Designing a minibinder for a Chloroflexota cytochrome c

The target is a class I cytochrome c from Chloroflexota, a member of a family of heme proteins that carry electrons. Its binding site combines short helical stretches with loops and offers nonpolar side chains, exposed backbone and a few charges.

Target sequence: MNRTYTITFACLLTLTLALSACGGGQGAPAANAPVEPLTRTISANGDPAKGQLYFENEGGCLACHSTGTDKLVGPGLAGVMTTAGPVYPEGVNYRGNLPNGQPRTEENIAAWIRSGGQGQIGVMSPHEMSDEDMANLLAYLHTLKRP

The binder has 94 residues and meets the site with its first and third helices.

Starting binder: DDEDEYDEYEFELTMMRLAREYWKKFMREAKKMKNGEGSVEELERIIEELFEEFEEVKEKVNLENKEEFEEMMERYKRIFESRLERIKRRAENQ

Predicted starting complex, target first:
Amino acid sequence: MNRTYTITFACLLTLTLALSACGGGQGAPAANAPVEPLTRTISANGDPAKGQLYFENEGGCLACHSTGTDKLVGPGLAGVMTTAGPVYPEGVNYRGNLPNGQPRTEENIAAWIRSGGQGQIGVMSPHEMSDEDMANLLAYLHTLKRP
Amino acid sequence: DDEDEYDEYEFELTMMRLAREYWKKFMREAKKMKNGEGSVEELERIIEELFEEFEEVKEKVNLENKEEFEEMMERYKRIFESRLERIKRRAENQ
């Protein structure tokens, strides 16, 4: 442990700090983008009141999901129909996508609901429903706002 | 009779299908109470039946997965009991 190693170590630390500062905080525009509602396609003519009845009853969604941010079996669904998605538990990261890796669109959310699959939190079972029920359900999910 | 052991995917999916089935049954009974026909006792029986089904699933779960199974059971218990409490409070207003 002599002065040569100390100088070398300090230069490496300085270089890494500069790279982190230069690349990290200001170049992440997706993380700073406003949270927006998803573009309405499937839900465009959906009835949110009918969607709520479906969600609570024959859809069985409340068996696994809260309408707020609390995780039950699955995540809380507040914000699910936004570009940010719902608030996930610590350690769960889908990089802004759905659990199956697809971008957050109404079409992909509808496909995910029908297919189900395994995510980082657990399994979501497949869910068969009519196109009318899906349109109403997604219209209702749009009403679930992040705090 | 150890031929039908469940891995993690299988028991989670089975529990979710059961929970959904019983939730629908539970909510249909709760709606009857608006018409004076349902009862809190029947709601309690529906919950009990679900958890009897979960105990049968548990018998097929691998030893290494039993703790995760129990955590999932507790989550479903909180979901159904929370809804039951909400229904009881509404019934008390009548």

Nothing here is measured: every structure is computed, and every effect is a prediction of how well the two proteins fit. Each mutant is made from the best binder so far, called the template, and compared with it. Mutations are always in the binder.

The first mutant has tryptophan in place of Met16, which lies against target residues Val123 to Ser125, and tyrosine in place of Arg75, which sits near the like-charged target Lys71. Does this raise binding?

Result: It doesn't; predicted binding falls sharply, and the mutant cannot be placed reliably. Either ring may be too bulky for its spot.

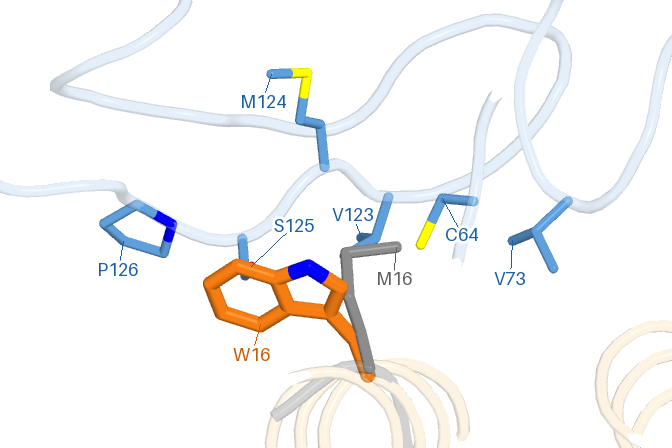
Tryptophan in place of Met16 near target Val123, Met124 and Ser125, with the old side chain gray, the new one orange and target residues blue. Each close-up shows one of several predicted models, with close polar atoms joined by dashes; only those that persist from model to model count as bonds in the text.

Tyr9, on the first helix, rests on target Val123, and Tyr76, on the third, on target Cys64 and Val73. Would alanine in place of Tyr9, with phenylalanine in place of Tyr76, hurt how the binder sticks?

Result: Yes, it is predicted to hurt. Ala9 hardly reaches Val123, and Phe76 shifts to target Ala63. Either loss of the original packing could be responsible.

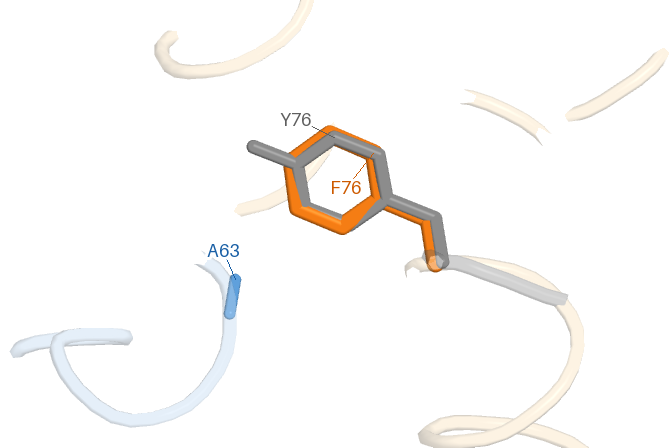
Phenylalanine in place of Tyr76, beside target Ala63.

Arg20 hydrogen-bonds to target Ser125 and the Pro126 backbone and lies along His127, while Arg83 only grazes target Leu62. Is a mutant with alanine in place of Arg20 and tryptophan in place of Arg83 worth pursuing?

Result: No, it is expected to bind far worse, with no dependable binding position. Lost bonds and added bulk are both possible causes.

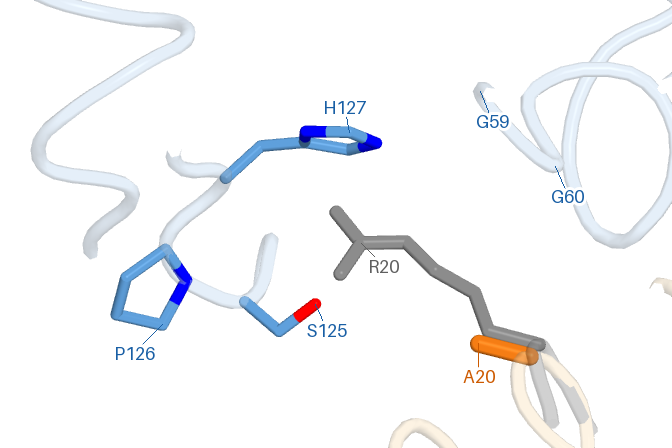
Alanine in place of Arg20, near target Ser125, Pro126 and His127.

Next comes leucine in place of Ala19, which brushes target Ala63, together with tyrosine in place of Arg20, the partner of target Ser125 to His127. Is the pair tolerated without loss of affinity?

Result: No, much of the predicted affinity is lost, and the complex becomes uncertain. Two bulky neighbors may crowd this face of the helix.

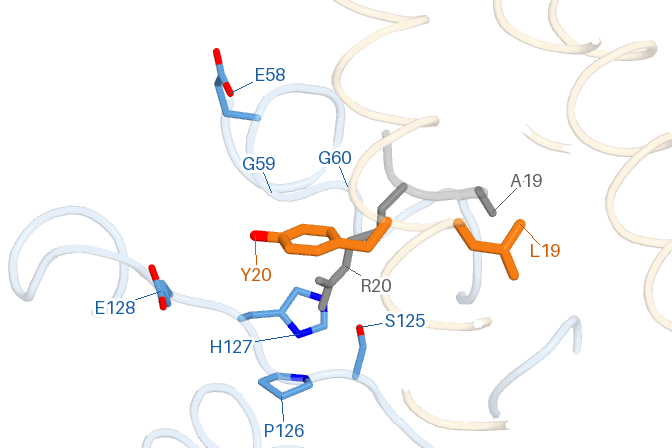
Leucine in place of Ala19 and tyrosine in place of Arg20, near target Gly60, Ser125 and His127.

Lys24 leans on target Glu58, and Arg75 still faces target Lys71. Do methionine in place of Lys24 and isoleucine in place of Arg75 raise binding?

Result: They don't; modelled binding drops steeply, and no trustworthy arrangement emerges. Removing a positive charge near Glu58 may matter, but the two effects cannot be separated.

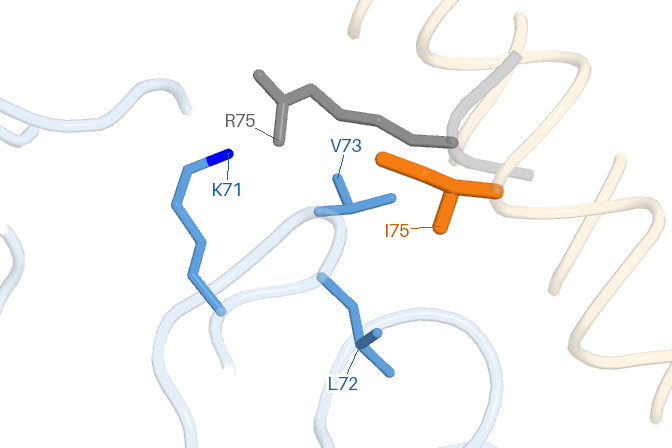
Isoleucine in place of Arg75, near target Lys71, Leu72 and Val73.

Lys31 has no lasting contact with the target, and the binder's Met72 touches target Val73. Would isoleucine in place of Lys31, with valine in place of Met72, hurt binding?

Result: Yes, the predicted harm is large, and the binder's position is left in doubt. The contacts do not explain so big a drop.

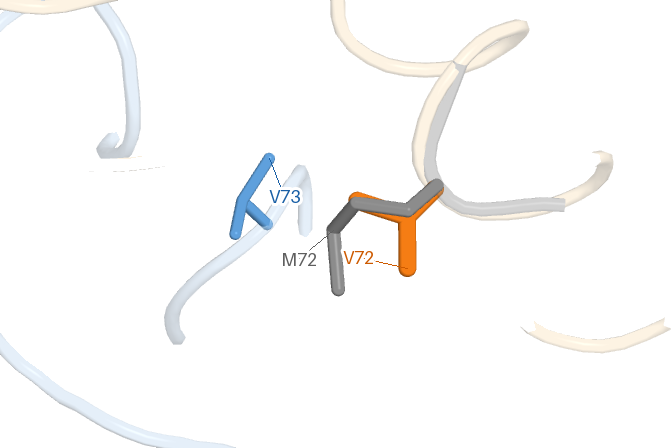
Valine in place of the binder's Met72, beside target Val73.

Now consider arginine in place of Lys31 alone, where the lysine holds on to nothing in the target. Is this mutant worth pursuing?

Result: Yes, it is predicted to bind better, and it becomes the template. Arg31 lies against target Asn57, hydrogen-bonds to it and forms a salt bridge with target Glu58. Arginine's longer reach and broad charged tip probably let it engage both.

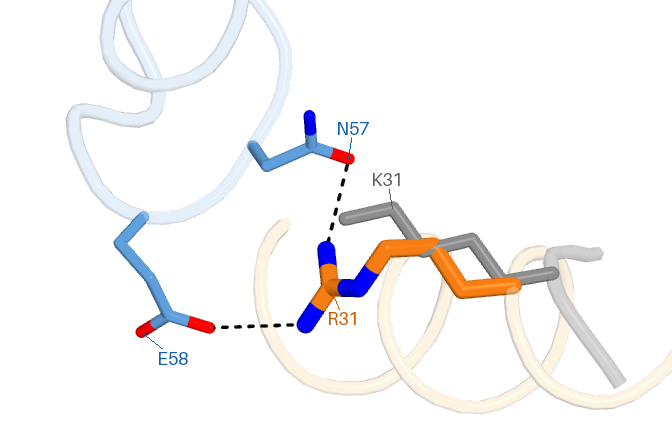
Arginine in place of Lys31, with target Asn57 and Glu58.

In this template Arg20 hydrogen-bonds to target Ser125, Pro126 and His127, and Arg28 forms a salt bridge with target Glu58. Are glutamine in place of Arg20 and lysine in place of Arg28 tolerated?

Result: No, computed affinity falls a long way. Gln20 keeps the bonds to Ser125 and His127, but Lys28 finds no steady partner. Arg31 also loses its salt bridge, and Glu12 its bond to the target Val123 backbone. Releasing Glu58 may loosen the wider interface.

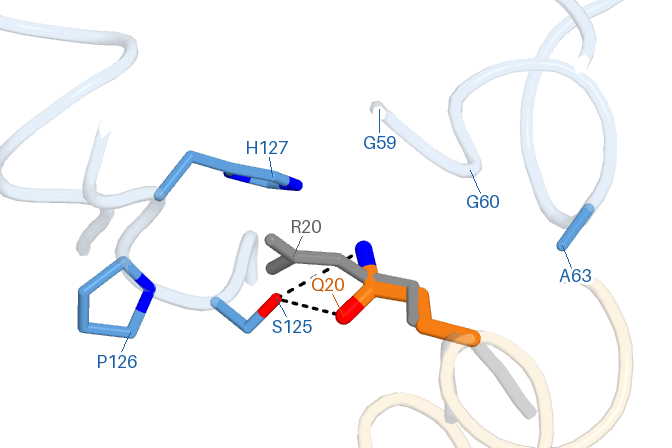
Glutamine in place of Arg20, near target Ser125, Pro126 and His127.

Tyr9 covers target Gln118 and Val123, while Glu12 touches Val123 and bonds to its backbone. Do serine in place of Tyr9 and tryptophan in place of Glu12 raise binding?

Result: They don't; predicted binding is much lower. Neither new residue keeps hold of the target. Met16 picks up target Val73, but Arg20, Arg31 and Tyr76 each lose a contact, suggesting that the binder shifts once this end is released.

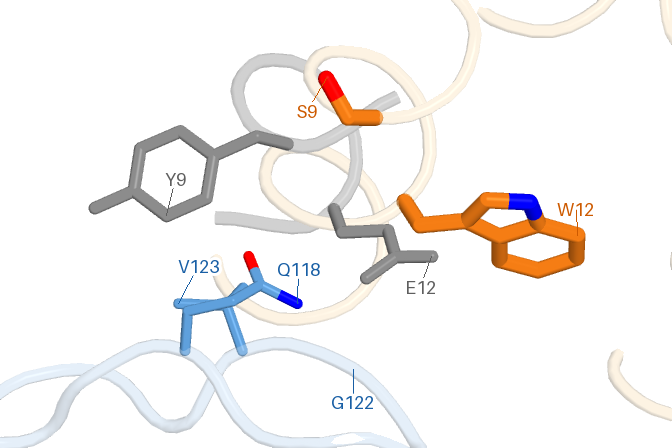
Serine in place of Tyr9 and tryptophan in place of Glu12, near target Gln118, Gly122 and Val123.

Ile79, on the third helix, nestles against target Ala63 and Leu72. Would valine in place of Ile79 hurt?

Result: Yes, it is expected to weaken binding. Val79 touches the same two residues, but with one carbon fewer it probably fills the space less well.

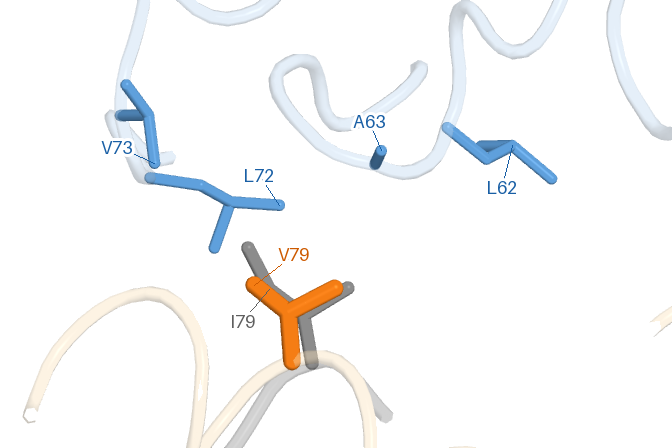
Valine in place of Ile79, among target Leu62, Ala63, Leu72 and Val73.

Met16 lies against target Cys64 and Val123 to Ser125, and Arg20 bonds to target Ser125, Pro126 and His127. Is phenylalanine in place of Met16, with leucine in place of Arg20, worth pursuing?

Result: No, modelled binding is far worse, and no convincing complex forms. As with tryptophan, a rigid ring at position 16 may not fit where flexible methionine does.

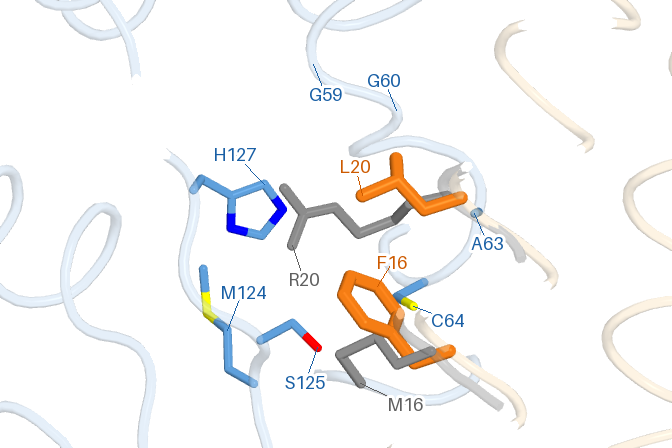
Phenylalanine in place of Met16 and leucine in place of Arg20, near target Cys64, Met124, Ser125 and His127.

Is asparagine in place of Arg28, which pairs with target Glu58, tolerated without loss of affinity?

Result: No, the predicted loss is severe, and the binder has no settled position. Asparagine is short and neutral, so it cannot make the salt bridge. Since lysine also fails to hold Glu58, arginine's shape may matter along with its charge.

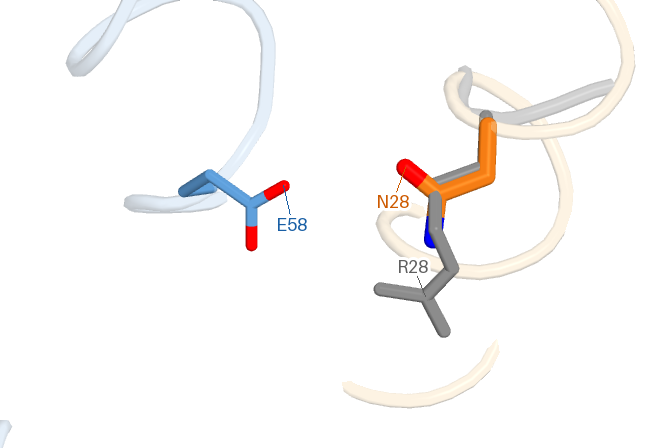
Asparagine in place of Arg28, near target Glu58.

Take asparagine in place of Met16, which touches target Cys64 and Val123 to Ser125, and leucine in place of Arg75, the neighbor of target Lys71. Does this raise binding?

Result: It does in the prediction, and both mutations enter the template. Asn16 hydrogen-bonds to the target Val123 backbone. Leu75 settles against target Leu72 and Val73, although the binder's Met72 leaves Val73. A new bond, new packing and relief of charge repulsion could all contribute. The earlier tyrosine and isoleucine at 75 came with other mutations, so leucine's own share is unknown.

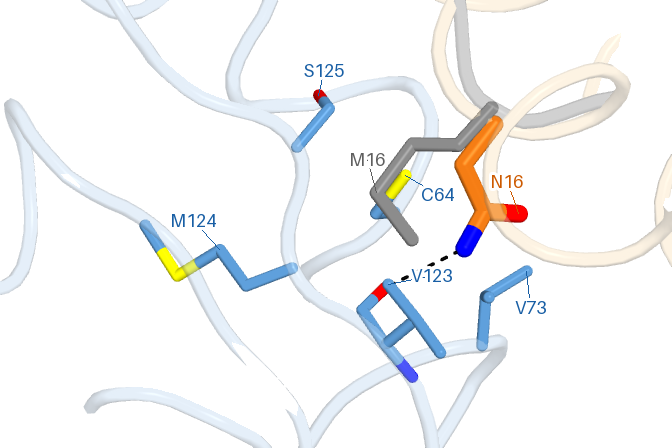
Asparagine in place of Met16, near target Cys64, Val123, Met124 and Ser125.

Would phenylalanine in place of Asn16, now bonded to the target Val123 backbone, hurt how the binder sticks?

Result: Yes, it is predicted to hurt badly, leaving no reliable fit. This time the ring is the only change. It cannot form the hydrogen bond and is probably too large.

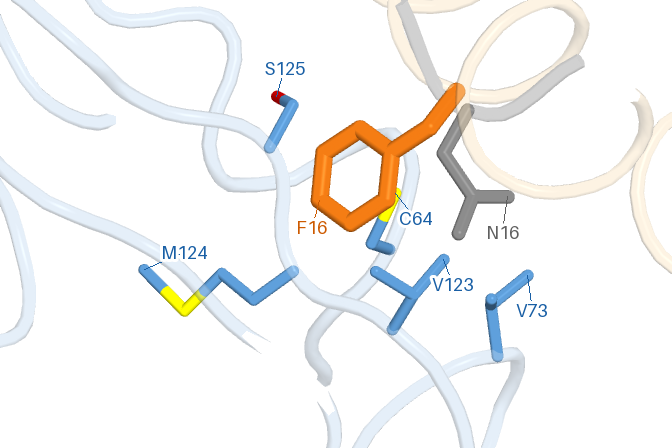
Phenylalanine in place of Asn16, near target Cys64, Val73 and Val123.

Leu13 sits against target Val123 and Ser125. Is alanine in place of Leu13 worth pursuing?

Result: No, it is expected to bind worse. Ala13 only skims those residues, so leucine's larger nonpolar surface appears useful.

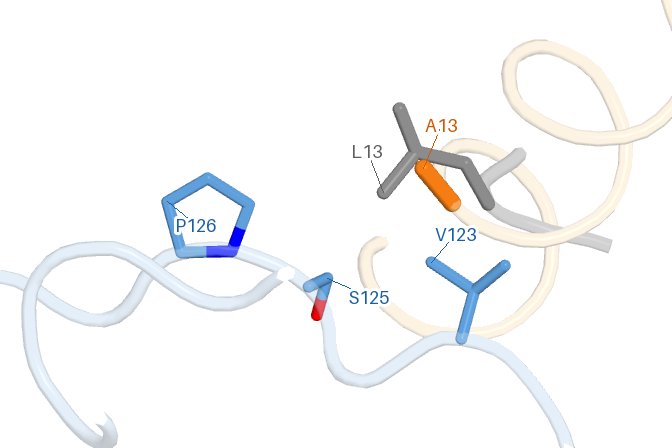
Alanine in place of Leu13, near target Val123, Ser125 and Pro126.

In the current template, Glu12 touches target Val123 without a hydrogen bond. Arg20 lies along target Gly59, Gly60 and His127 and bonds to Ser125, Pro126 and His127. Are glutamine in place of Glu12 and isoleucine in place of Arg20 tolerated?

Result: Yes, and predicted affinity even improves, so this is the new template. Gln12 keeps the contact with Val123 and bonds to its backbone, plausibly because its amide can donate a hydrogen bond. Ile20 makes only light contact with target Gly60, Ala63, Ser125 and His127. Arginine's bonds are therefore dispensable here, though neither mutation can be credited alone.

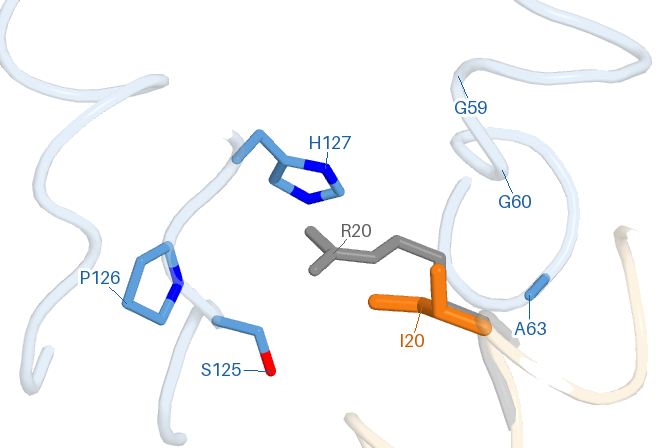
Isoleucine in place of Arg20, near target Gly60, Ala63, Ser125 and His127.

Tyr9 rests on target Gln118 and Val123, and Asn16 bonds to the Val123 backbone. Do asparagine in place of Tyr9 and tyrosine in place of Asn16 raise binding?

Result: They don't; computed binding is far lower. Asn9 scarcely reaches its partners, and Tyr16 presses on target Val73 and Val123 without the bond. Lys24 gains a bond to the target Glu58 backbone, but Gln12 loses its own, and Leu13 and Tyr76 each lose a contact. The ring may be wedging the surfaces apart.

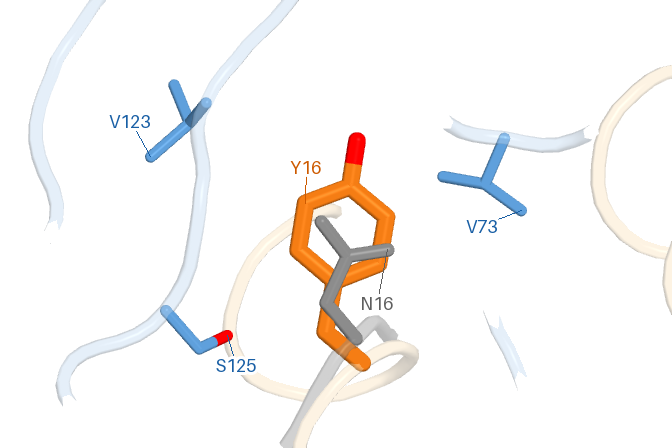
Tyrosine in place of Asn16, near target Val73, Val123 and Ser125.

Tyr76 lies against target Cys64 and Val73, and Ile79 against target Ala63 and Leu72. Would valine in place of Tyr76, with tyrosine in place of Ile79, hurt?

Result: Yes, it is predicted to hurt greatly. Val76 only brushes Val73. Tyr79 touches target Leu62 and Leu72 and bonds to the Leu62 backbone, but Trp23, Met27 and Leu75 each lose a contact. Moving the bulk along the helix seems to unseat the binder.

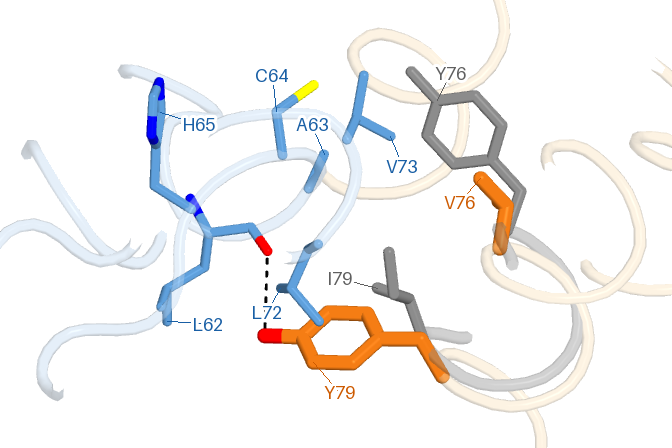
Valine in place of Tyr76 and tyrosine in place of Ile79, near target Leu62, Cys64, Leu72 and Val73.

The best design overall carries Gln12, Asn16, Ile20, Arg31 and Leu75. It is predicted to bind far better than the starting binder, with a confidently modelled interface.

Final binder: DDEDEYDEYEFQLTMNRLAIEYWKKFMREARKMKNGEGSVEELERIIEELFEEFEEVKEKVNLENKEEFEEMMELYKRIFESRLERIKRRAENQ

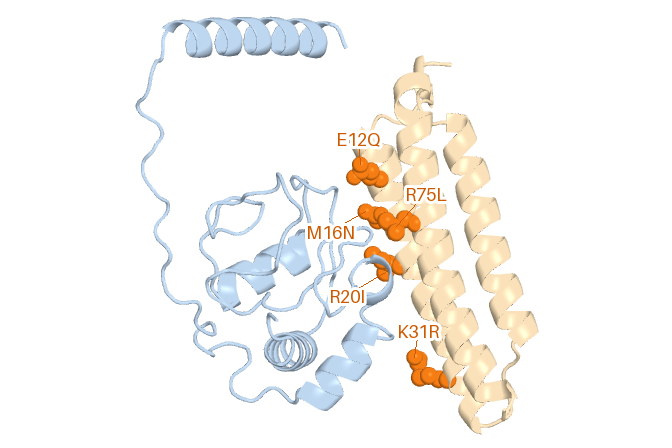
The final complex, with the target pale blue, the binder pale orange and the side chains that differ from the start as orange spheres.

The predictions favor a binder that holds three parts of this target. Around target Val123, they favor large side chains for packing, Tyr9 and Leu13, and amides that bond to the backbone, Gln12 and Asn16. At target Asn57 and Glu58, they favor arginine at both 28 and 31, with Lys24 and Met27 alongside. Across target Ala63, Cys64, Leu72 and Val73, they favor the close, largely nonpolar fit of Leu75, Tyr76 and Ile79. Trp23, never mutated, covers target Gly60, Leu62 and Ala63 and bonds to the Glu56 backbone. Position 20 can do without hydrogen bonds, at least as isoleucine accompanied by Gln12.

The changes most clearly disfavored are an aromatic ring at 16, loss of Arg28, and trimming Leu13 or Ile79. Shrinking Tyr9 or replacing Tyr76 also looks risky, although each is tested only alongside another mutation.